# An antibody Fv against the galactitol transporter subunit IIB

An isoleucine flanked by glycines sits in a surface loop of the target, the IIB subunit of a PTS galactitol transporter from Bacillaceae. This loop and the helices beside it form the site addressed by an antibody Fv. All structures and binding effects described here are computed predictions, not measurements.

Target sequence: MKKGLIVCGTGVATSTVVLGKVKEYLSKENLISQVELHQANISDAHSRSDDYAFIVSTTIVPDDWKENVIDGVPLLTGIGTDEVYLKIKDKLM

Starting design: VH: QITLKESGPTLVKPTQTLTLTCSFSGFSLTEFGLGVGWIRQPPGKALEWLALILWNDHKAHTTSLKTRLTISKDTSKNQVVLTMTNMDPVDTATYYCARTTVLLEGLSYALDIWGQGTTVTVSS VL: ELVLTQPPSVSAAPGQKVTISCSGSSSNIGAYAVSWYQQLPGTAPKLLIYDNSKRASGIPDRFSGSKSGTSATLGITGLQTGDEADYYCGTFDGSLKAFVFGGGTELTVL

The two are predicted to dock like this:
């Protein structure tokens, strides 16, 4: 079971929207059972970034958070969503 | 003190490519949540949204014109450029650029500051 | 055929109230906040209402907005002759991945 993290710097409400969209995508792709999704703000998540196969963030994250970080802002704007979903799927393969 | 101004040709011939520039001041397109969009209005008709470029360089285009439209930005010059290929007399309209504000918490788009518009006539 | 449907015209006497409806779907008004624009004759549009109900800077409180389900409403009270204009609703549509305007409503103050 892989772990995915949703991080938002603007508050719980926006990360909850992003989490819902990621769950919907993974369910449609029959991948939801392969991942445990977690939600946190950036200050809480920083120390545990290596625990996750991917991180979807709606804010700028530290440079040392490695290649796992995926920009989640498109899931809020509605523009550029397909690229976000493909990156998530790639991290689960 | 935020302003936007459209510039470009006012008369083009059918099949030509239209290039319009939006020059703006009082904000930077590097600022989170901002974008610049283009809207047109044929004489006596409704507003038609055309395209948008966001601070993160993501772009959107109206579906019906997607293959004819290109939008780009030069953040160092505070400019956004719209290119529309294969112009036709039905594309005669006033073209506006407008600042777009995206409020992520409300999932809200607003075109909050508009240019004065530039009228483009497509005629042979 | 329009994604957002508005009445073509509305009218009322000075001092009265009107409402202008904007009807959409779950992919637009049902998912994204609505904004409203006023276009006075011969001028560029200007923002009146954003985020469903918030007034833009300088807009008097006789202009109001609301949303319920997949429909939005602009309300104007205390009508003045200077309110004669075209009014547009607008929102993002998640299926089209684009912003859309309604067809516009012409307000006449008799």
């Amino acid at each position: 079971m892989k772990k995915g993290l949703i991080v938002c710097g603007t508050g719980v409400a926006t990360s909850t929207v992003v989490l819902g969209k990621v769950k919907e995508y993974l369910s449609k792709e029959n991948l939801i059972s392969q991942v445990e999704l977690h939600q946190a703000n950036i200050s809480d998540a920083h120390s545990r970034s290596d625990d996750y196969a991917f991180i979807v963030s709606t804010t700028i994250v530290p440079d040392d958070w490695k290649e796992n970080v995926i920009d989640g802002v498109p899931l809020l704007t509605g523009i550029g969503t397909d690229e976000v979903y493909l990156k998530i799927k790639d991290k689960l393969m | 003190q935020i302003t936007l101004k459209e510039s470009g040709p006012t008369l083009v011939k059918p099949t030509q490519t239209l290039t319009l520039t939006c020059s703006f001041s009082g904000f930077s397109l590097t600022e989170f949540g901002l974008g610049v969009g283009w809207i047109r209005q044929p004489p006596g008709k409704a507003l038609e949204w055309l395209a948008l470029i966001l601070w993160n360089d993501h772009k959107a285009h109206t579906t019906s014109l997607k293959t004819r439209l290109t939008i780009s930005k030069d953040t160092s010059k505070n400019q956004v450029v719209l290119t529309m290929t294969n112009m036709d007399p039905v594309d005669t309209a006033t073209y506006y650029c407008a600042r777009t504000t995206v409020l992520l918490e409300g999932l809200s788009y607003a075109l909050d500051i508009w240019g004065q518009g530039t009228t483009v006539t497509v005629s042979s | 055929e329009l994604v957002l449907t508005q009445p073509p015209s509305v009218s009322a006497a000075p001092g009265q109230k009107v409402t202008i409806s904007c009807s959409g779907s779950s992919s637009n008004i049902g998912a994204y906040a609505v904004s409203w624009y006023q276009q006075l004759p011969g001028t560029a549009p200007k923002l009146l209402i954003y985020d469903n109900s918030k007034r833009a800077s300088g807009i008097p409180d006789r202009f109001s907005g609301s949303k319920s389900g997949t429909s939005a409403t602009l309300g104007i009270t205390g009508l003045q002759t200077g309110d004669e204009a075209d009014y547009y609703c607008g929102t993002f549509d998640g299926s089209l991945k684009a912003f859309v305007f309604g067809g516009g409503t012409e307000l006449t103050v008799l």

Numbering is sequential along each chain and follows no antibody scheme. Binder residues are labelled VH or VL; all others belong to the target.

In the starting model, VH Ala60, VH Tyr109 and VL Phe92 surround the loop isoleucine, Ile79. On the preceding helix, VH Phe32 and VH Trp55 meet Val73, while VH Leu104 and VH Leu107 cover Leu76. Each trial mutates the incumbent, the best design so far, and is compared with it.

## CDR-H3 and its neighbours

Trial 1, VH A60V + VH E105R, gives a large predicted loss. In the incumbent, the alanine rests against Ile79 and the glutamate against Thr14. Valine adds bulk beside the loop, and arginine brings extra length and the opposite charge. Either could disturb the fit, but the variant cannot be placed reliably on the target, so its contacts are unknown.

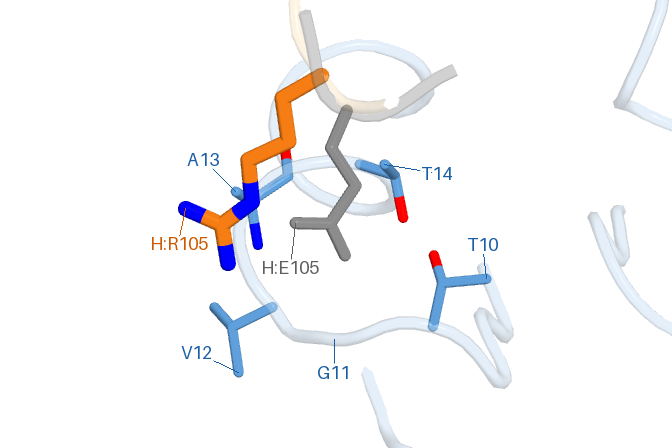
VH E105R near target Thr10 to Thr14, with the variant laid onto the earlier pose, the old side chain gray, the new one orange and target residues blue. Throughout, dashed lines are the polar contacts of just the one model drawn; a bond that most other predictions lack is treated as absent in the text.

Trial 2 makes VH L107K + VL Y32S and ranks far worse. The leucine had packed against Leu76, and the tyrosine had grazed Lys21 and the stretch from Leu76 to Gly78. No dependable complex emerges. A charge facing Leu76 is a plausible cause, as is removal of the aromatic ring.

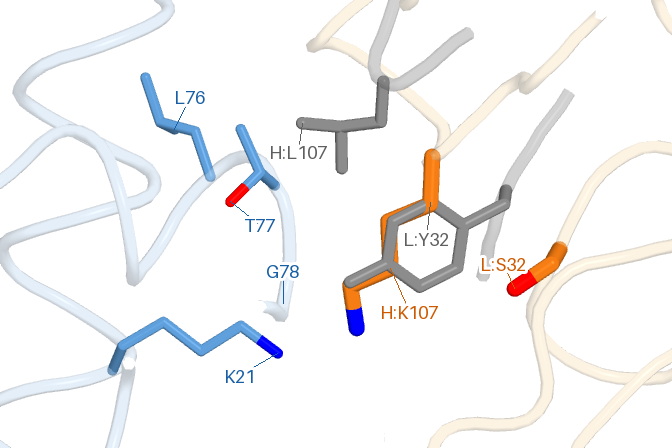
VH L107K + VL Y32S with target Lys21, Leu76, Thr77 and Gly78.

With VH L104I + VH G106S in trial 3, predicted binding is improved, and both mutations are carried forward. Isoleucine lies against Leu76 as leucine did, while neither glycine nor serine at VH 106 keeps a contact with the target. Elsewhere, VH His58 trades a hydrogen bond to the Ile79 backbone for packing against Gly80, and VH Leu54 leaves Thr77. Both new residues restrict the backbone more than the old ones and may steady CDR-H3, but their contributions cannot be separated.

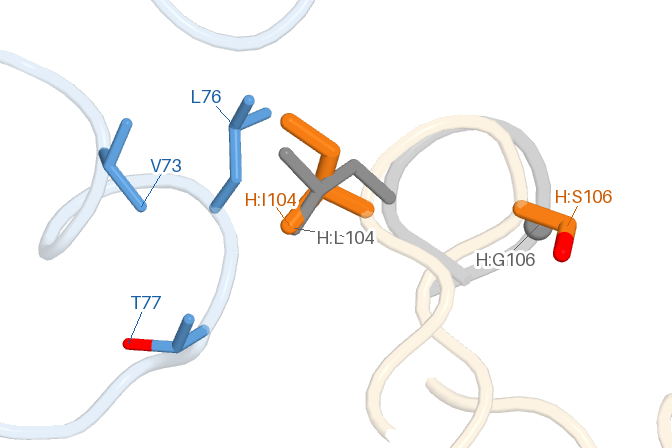
VH L104I + VH G106S with target Val73, Leu76 and Thr77.

## Around Thr77 and Ile79

Trial 4, VH L52I, brings a predicted gain and becomes the incumbent. This CDR-H2 position only brushes Ile79 before and after, but VH Val102 now packs against Thr77. The benefit is probably indirect, with the altered branching adjusting how neighbouring side chains settle.

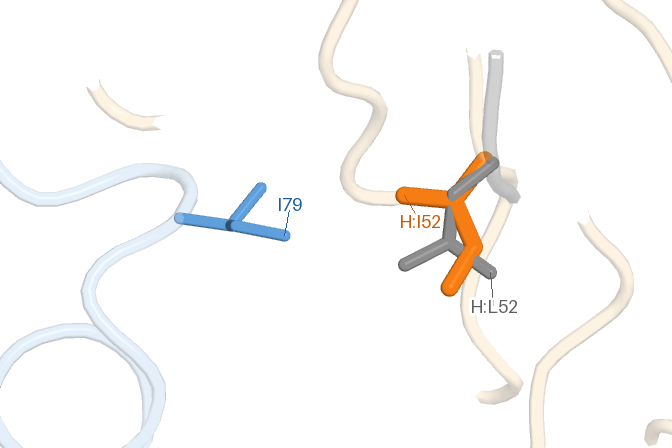
VH L52I beside target Ile79.

Trial 5 makes VL F92A, and computed binding goes down sharply. The phenylalanine of CDR-L3 had lain across Gly78 and Ile79; with alanine, the complex has no well-defined arrangement. Glycine leaves its backbone open to a flat ring, and a methyl group presumably cannot cover the same surface.

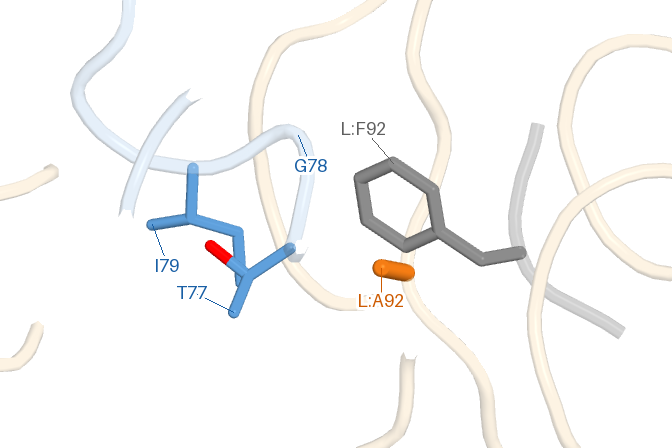
VL F92A with target Thr77, Gly78 and Ile79.

In trial 6, VH W55Y + VH Y109F ranks far below the incumbent. The tryptophan had packed against Val73. The tyrosine had touched Thr77 and Ile79 and formed a hydrogen bond to the Thr77 backbone. Both positions stay aromatic, yet the variant's placement is uncertain. The smaller ring at VH 55, the missing hydroxyl at VH 109, or both may be responsible.

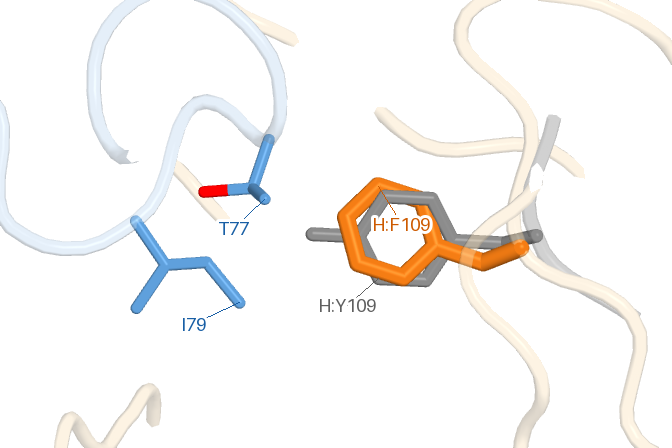
VH Y109F with target Thr77 and Ile79, the variant laid onto the earlier pose.

## The flank from Thr14 to Lys21

Trial 7 combines VH E105T + VL Y32H, and predicted binding is greatly reduced. The glutamate had lightly touched Gly11 and Thr14, and the tyrosine Lys21 and Leu76 to Gly78. Neither shorter replacement holds a contact. VH His58 also loses its packing on Ile79 and VH Tyr109 its packing on Thr77, although VH Trp55 reaches Thr77 and VH Leu107 reaches Val17. Residues at the rim may thus help position those at the centre.

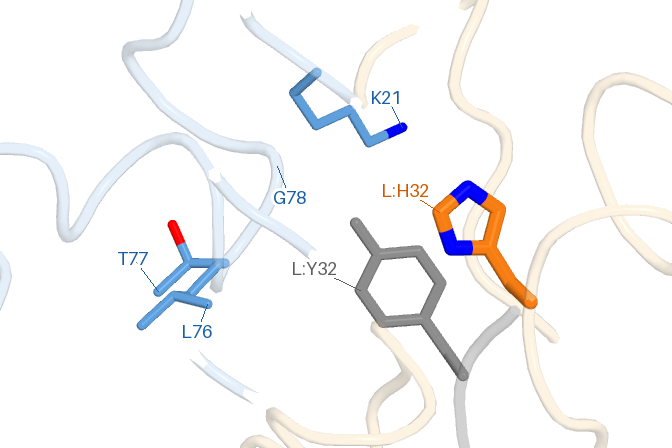
VL Y32H with target Lys21, Leu76, Thr77 and Gly78.

Trial 8 introduces VL G94E, and computed binding goes up; the mutation is kept. Where glycine had no lasting contact, glutamate forms a salt bridge with Lys21. VL Tyr32 gains hydrogen bonds to the backbone of Leu76 and Thr77, and VH Trp55 settles against Thr77, while VH His58 leaves Pro74. The charge pair plausibly anchors VL where its tyrosine can reach the target's main chain.

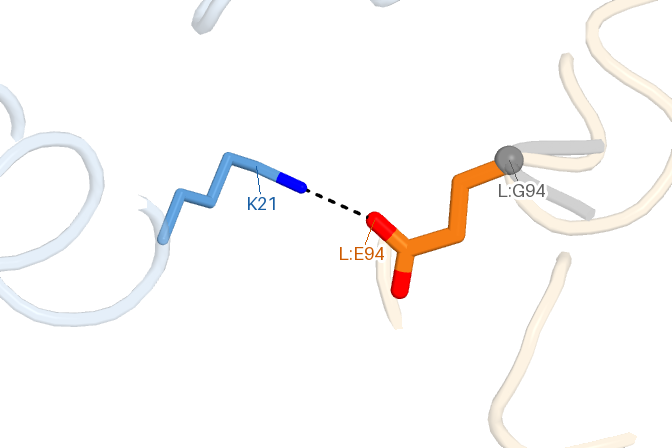
VL G94E beside target Lys21.

## CDR-H1 and CDR-H2

VH K59W, in trial 9, leaves predicted binding essentially unchanged, and the incumbent stands. Tryptophan, like lysine, only skims Ile79. A large hydrophobic side chain seems to add little when it has so little to pack against.

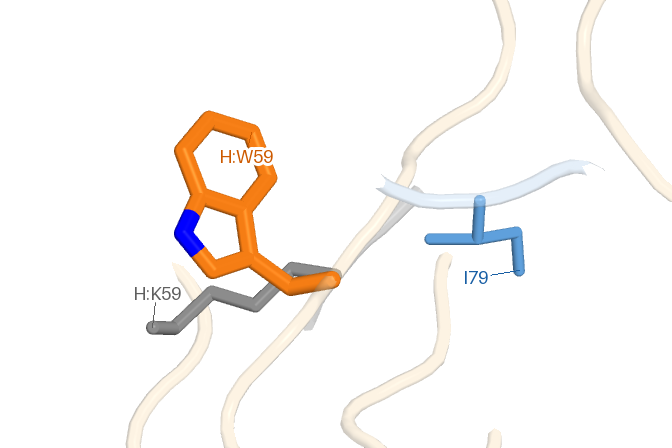
VH K59W near target Ile79.

Trial 10, VH F32H + VH A60V, produces a large predicted loss. The more polar histidine gives up phenylalanine's contact with Val73, and VH Trp55 comes away from Thr77. Valine still meets Ile79, as alanine did. Uncovering Val73 is a reasonable explanation, but VH A60V also accompanies the loss in trial 1, so crowding at Ile79 remains possible.

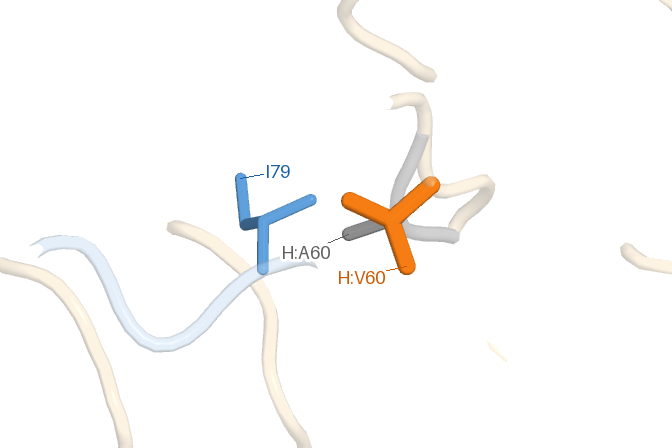
VH A60V beside target Ile79.

## The Leu76 patch and the adjoining loop

Trial 11 makes VH V102L + VH L107D, which ranks much worse. The valine had packed against Thr77, and the leucine had spanned Val17 and Leu76. The variant yields no trustworthy model of the complex. Burying aspartate against that nonpolar patch would strip it of water without offering a partner, though the larger residue at VH 102 may also interfere.

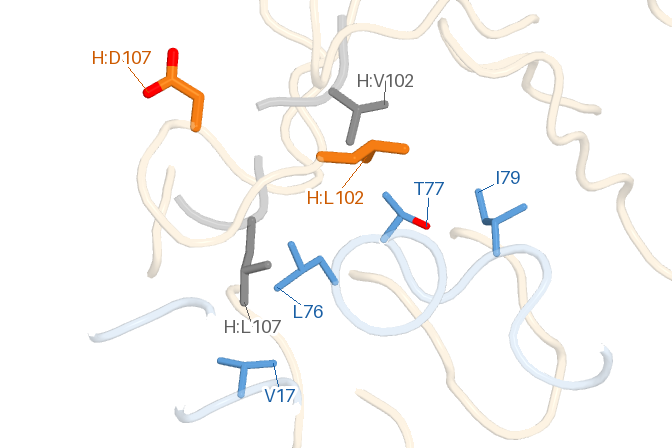
VH V102L + VH L107D with target Val17, Leu76, Thr77 and Ile79.

With VH I104M + VH E105T in trial 12, predicted binding is reduced. The incumbent's isoleucine covers Val73 and Leu76, whereas methionine shifts to Leu76 and Thr77. The glutamate by now packs against Thr10 and hydrogen-bonds to it; threonine merely grazes Thr14. Packing is also lost between VH Phe32 and Val73, VH His58 and Glu83, and VH Val102 and Thr77, while VH Leu54 regains Thr77. The cost could arise from either mutation.

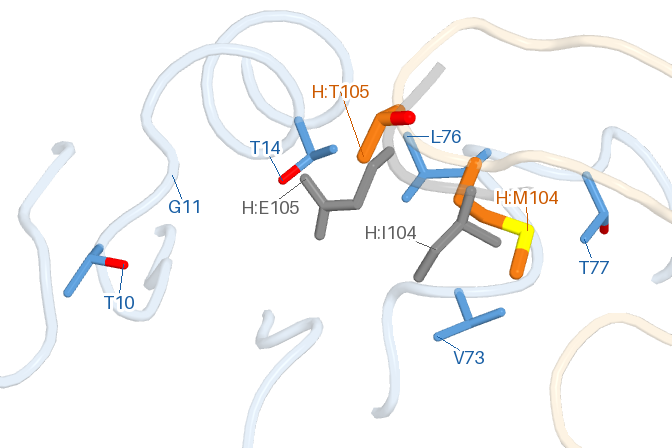
VH I104M + VH E105T with target Thr10, Gly11, Thr14, Val73, Leu76 and Thr77.

In trial 13, VH L54Y + VH L107I sends computed binding far down. VH Leu54 had rested on Ile79, and VH Leu107 on Val17 and Leu76. The new contacts cannot be read because the variant's position is unresolved. Tyrosine may be too large beside the loop, or isoleucine may have an unsuitable shape for the patch despite being hydrophobic.

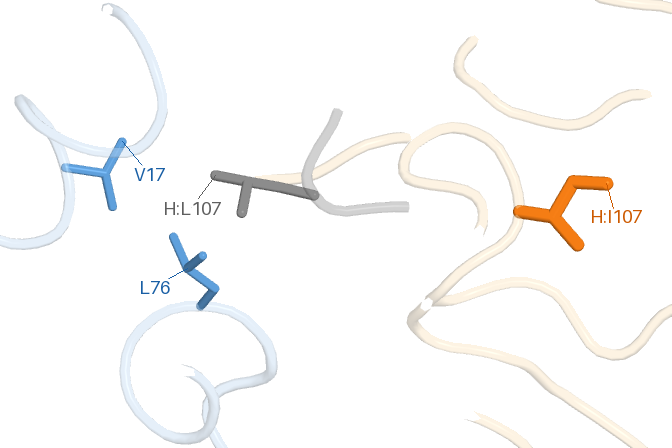
VH L107I with target Val17 and Leu76, the variant laid onto the earlier pose.

Trial 14 makes VH I104S alone, and the predicted loss is large. Serine keeps none of isoleucine's packing on Val73 and Leu76. The change spreads to CDR-H2, where VH Leu54 meets Thr77 and VH His58 exchanges its packing on Ile79, Gly80 and Glu83 for contact with Pro74 and a hydrogen bond to the Ile79 backbone. A small polar residue apparently leaves the hydrophobic helix face uncovered.

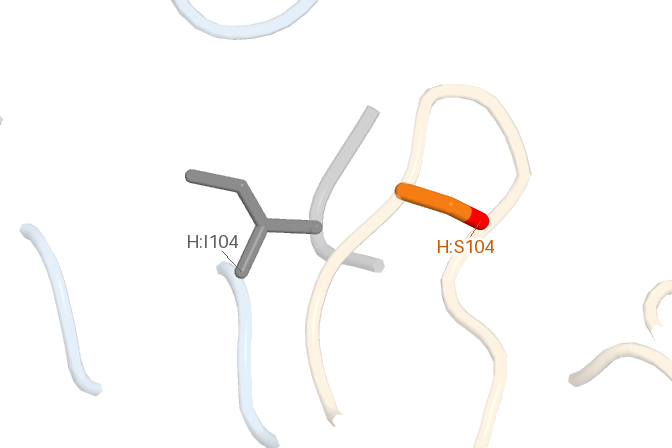
VH I104S, with the old binder laid onto the new pose and no target residue near enough to be drawn.

Trial 15, VH H58T, ranks about level with the incumbent and is not adopted. Threonine retains histidine's contacts with Ile79 and Gly80 but not Glu83, and VH Leu54 picks up Thr77. The ring and its reach to Glu83 therefore appear dispensable.

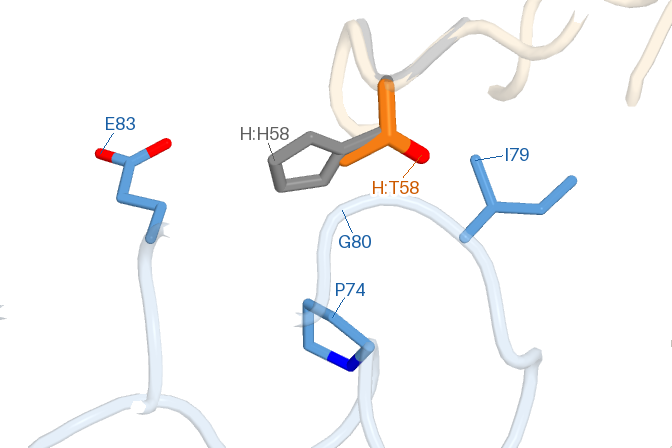
VH H58T with target Pro74, Ile79, Gly80 and Glu83.

Trial 16 introduces VH I104Y, and predicted binding is strongly reduced. Tyrosine keeps the contact with Leu76 but misses Val73. VH His58 again moves to Pro74 and the Ile79 backbone, giving up its packing on Ile79 and Glu83. Taken with the serine result, this suggests that VH 104 needs a compact aliphatic shape for which bulk is no substitute.

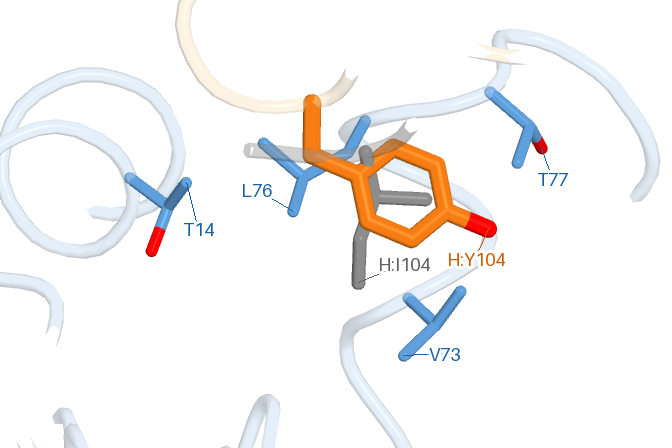
VH I104Y with target Thr14, Val73, Leu76 and Thr77.

## The interface as a whole

The best design overall comes from trial 8. It carries VH L52I + VH L104I + VH G106S + VL G94E, ranks far better than the start, and has a confidently predicted interface.

Final design: VH: QITLKESGPTLVKPTQTLTLTCSFSGFSLTEFGLGVGWIRQPPGKALEWLAIILWNDHKAHTTSLKTRLTISKDTSKNQVVLTMTNMDPVDTATYYCARTTVLIESLSYALDIWGQGTTVTVSS VL: ELVLTQPPSVSAAPGQKVTISCSGSSSNIGAYAVSWYQQLPGTAPKLLIYDNSKRASGIPDRFSGSKSGTSATLGITGLQTGDEADYYCGTFDESLKAFVFGGGTELTVL

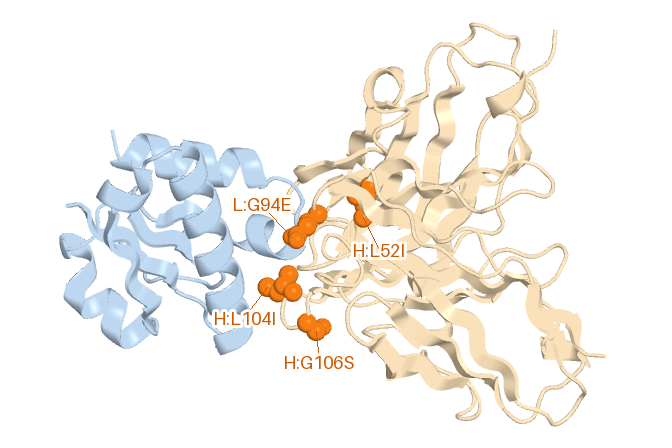
The whole final complex, with the target pale blue, the binder pale orange and side chains that differ from the start as orange spheres.

The predictions favor close hydrophobic cover of Val17, Val73, Leu76 and Ile79. Single mutations give the clearest support for a branched aliphatic residue at VH 104 and phenylalanine at VL 92. Paired mutations suggest, less firmly, keeping the aromatic VH Phe32 and VH Trp55, the aliphatic VH Leu54, VH Val102 and VH Leu107, and the small VH Ala60. Isoleucine is preferred to leucine at VH 52, just behind the contact surface.

Around this core, the predictions favor matched polar groups, above all a glutamate at VL 94 facing Lys21. In the final model, VH Tyr109 and VL Tyr32 also hydrogen-bond to the backbone around Thr77, VH Glu105 bonds to Thr10, and VL Lys97 pairs with Asp82. VH 58 and VH 59 tolerate the replacements tried. The changes to avoid are a small polar or bulky aromatic residue at VH 104, removal of the ring at VL 92 and, probably, a charge at VH 107 or loss of the tyrosine hydroxyls that reach the target's backbone.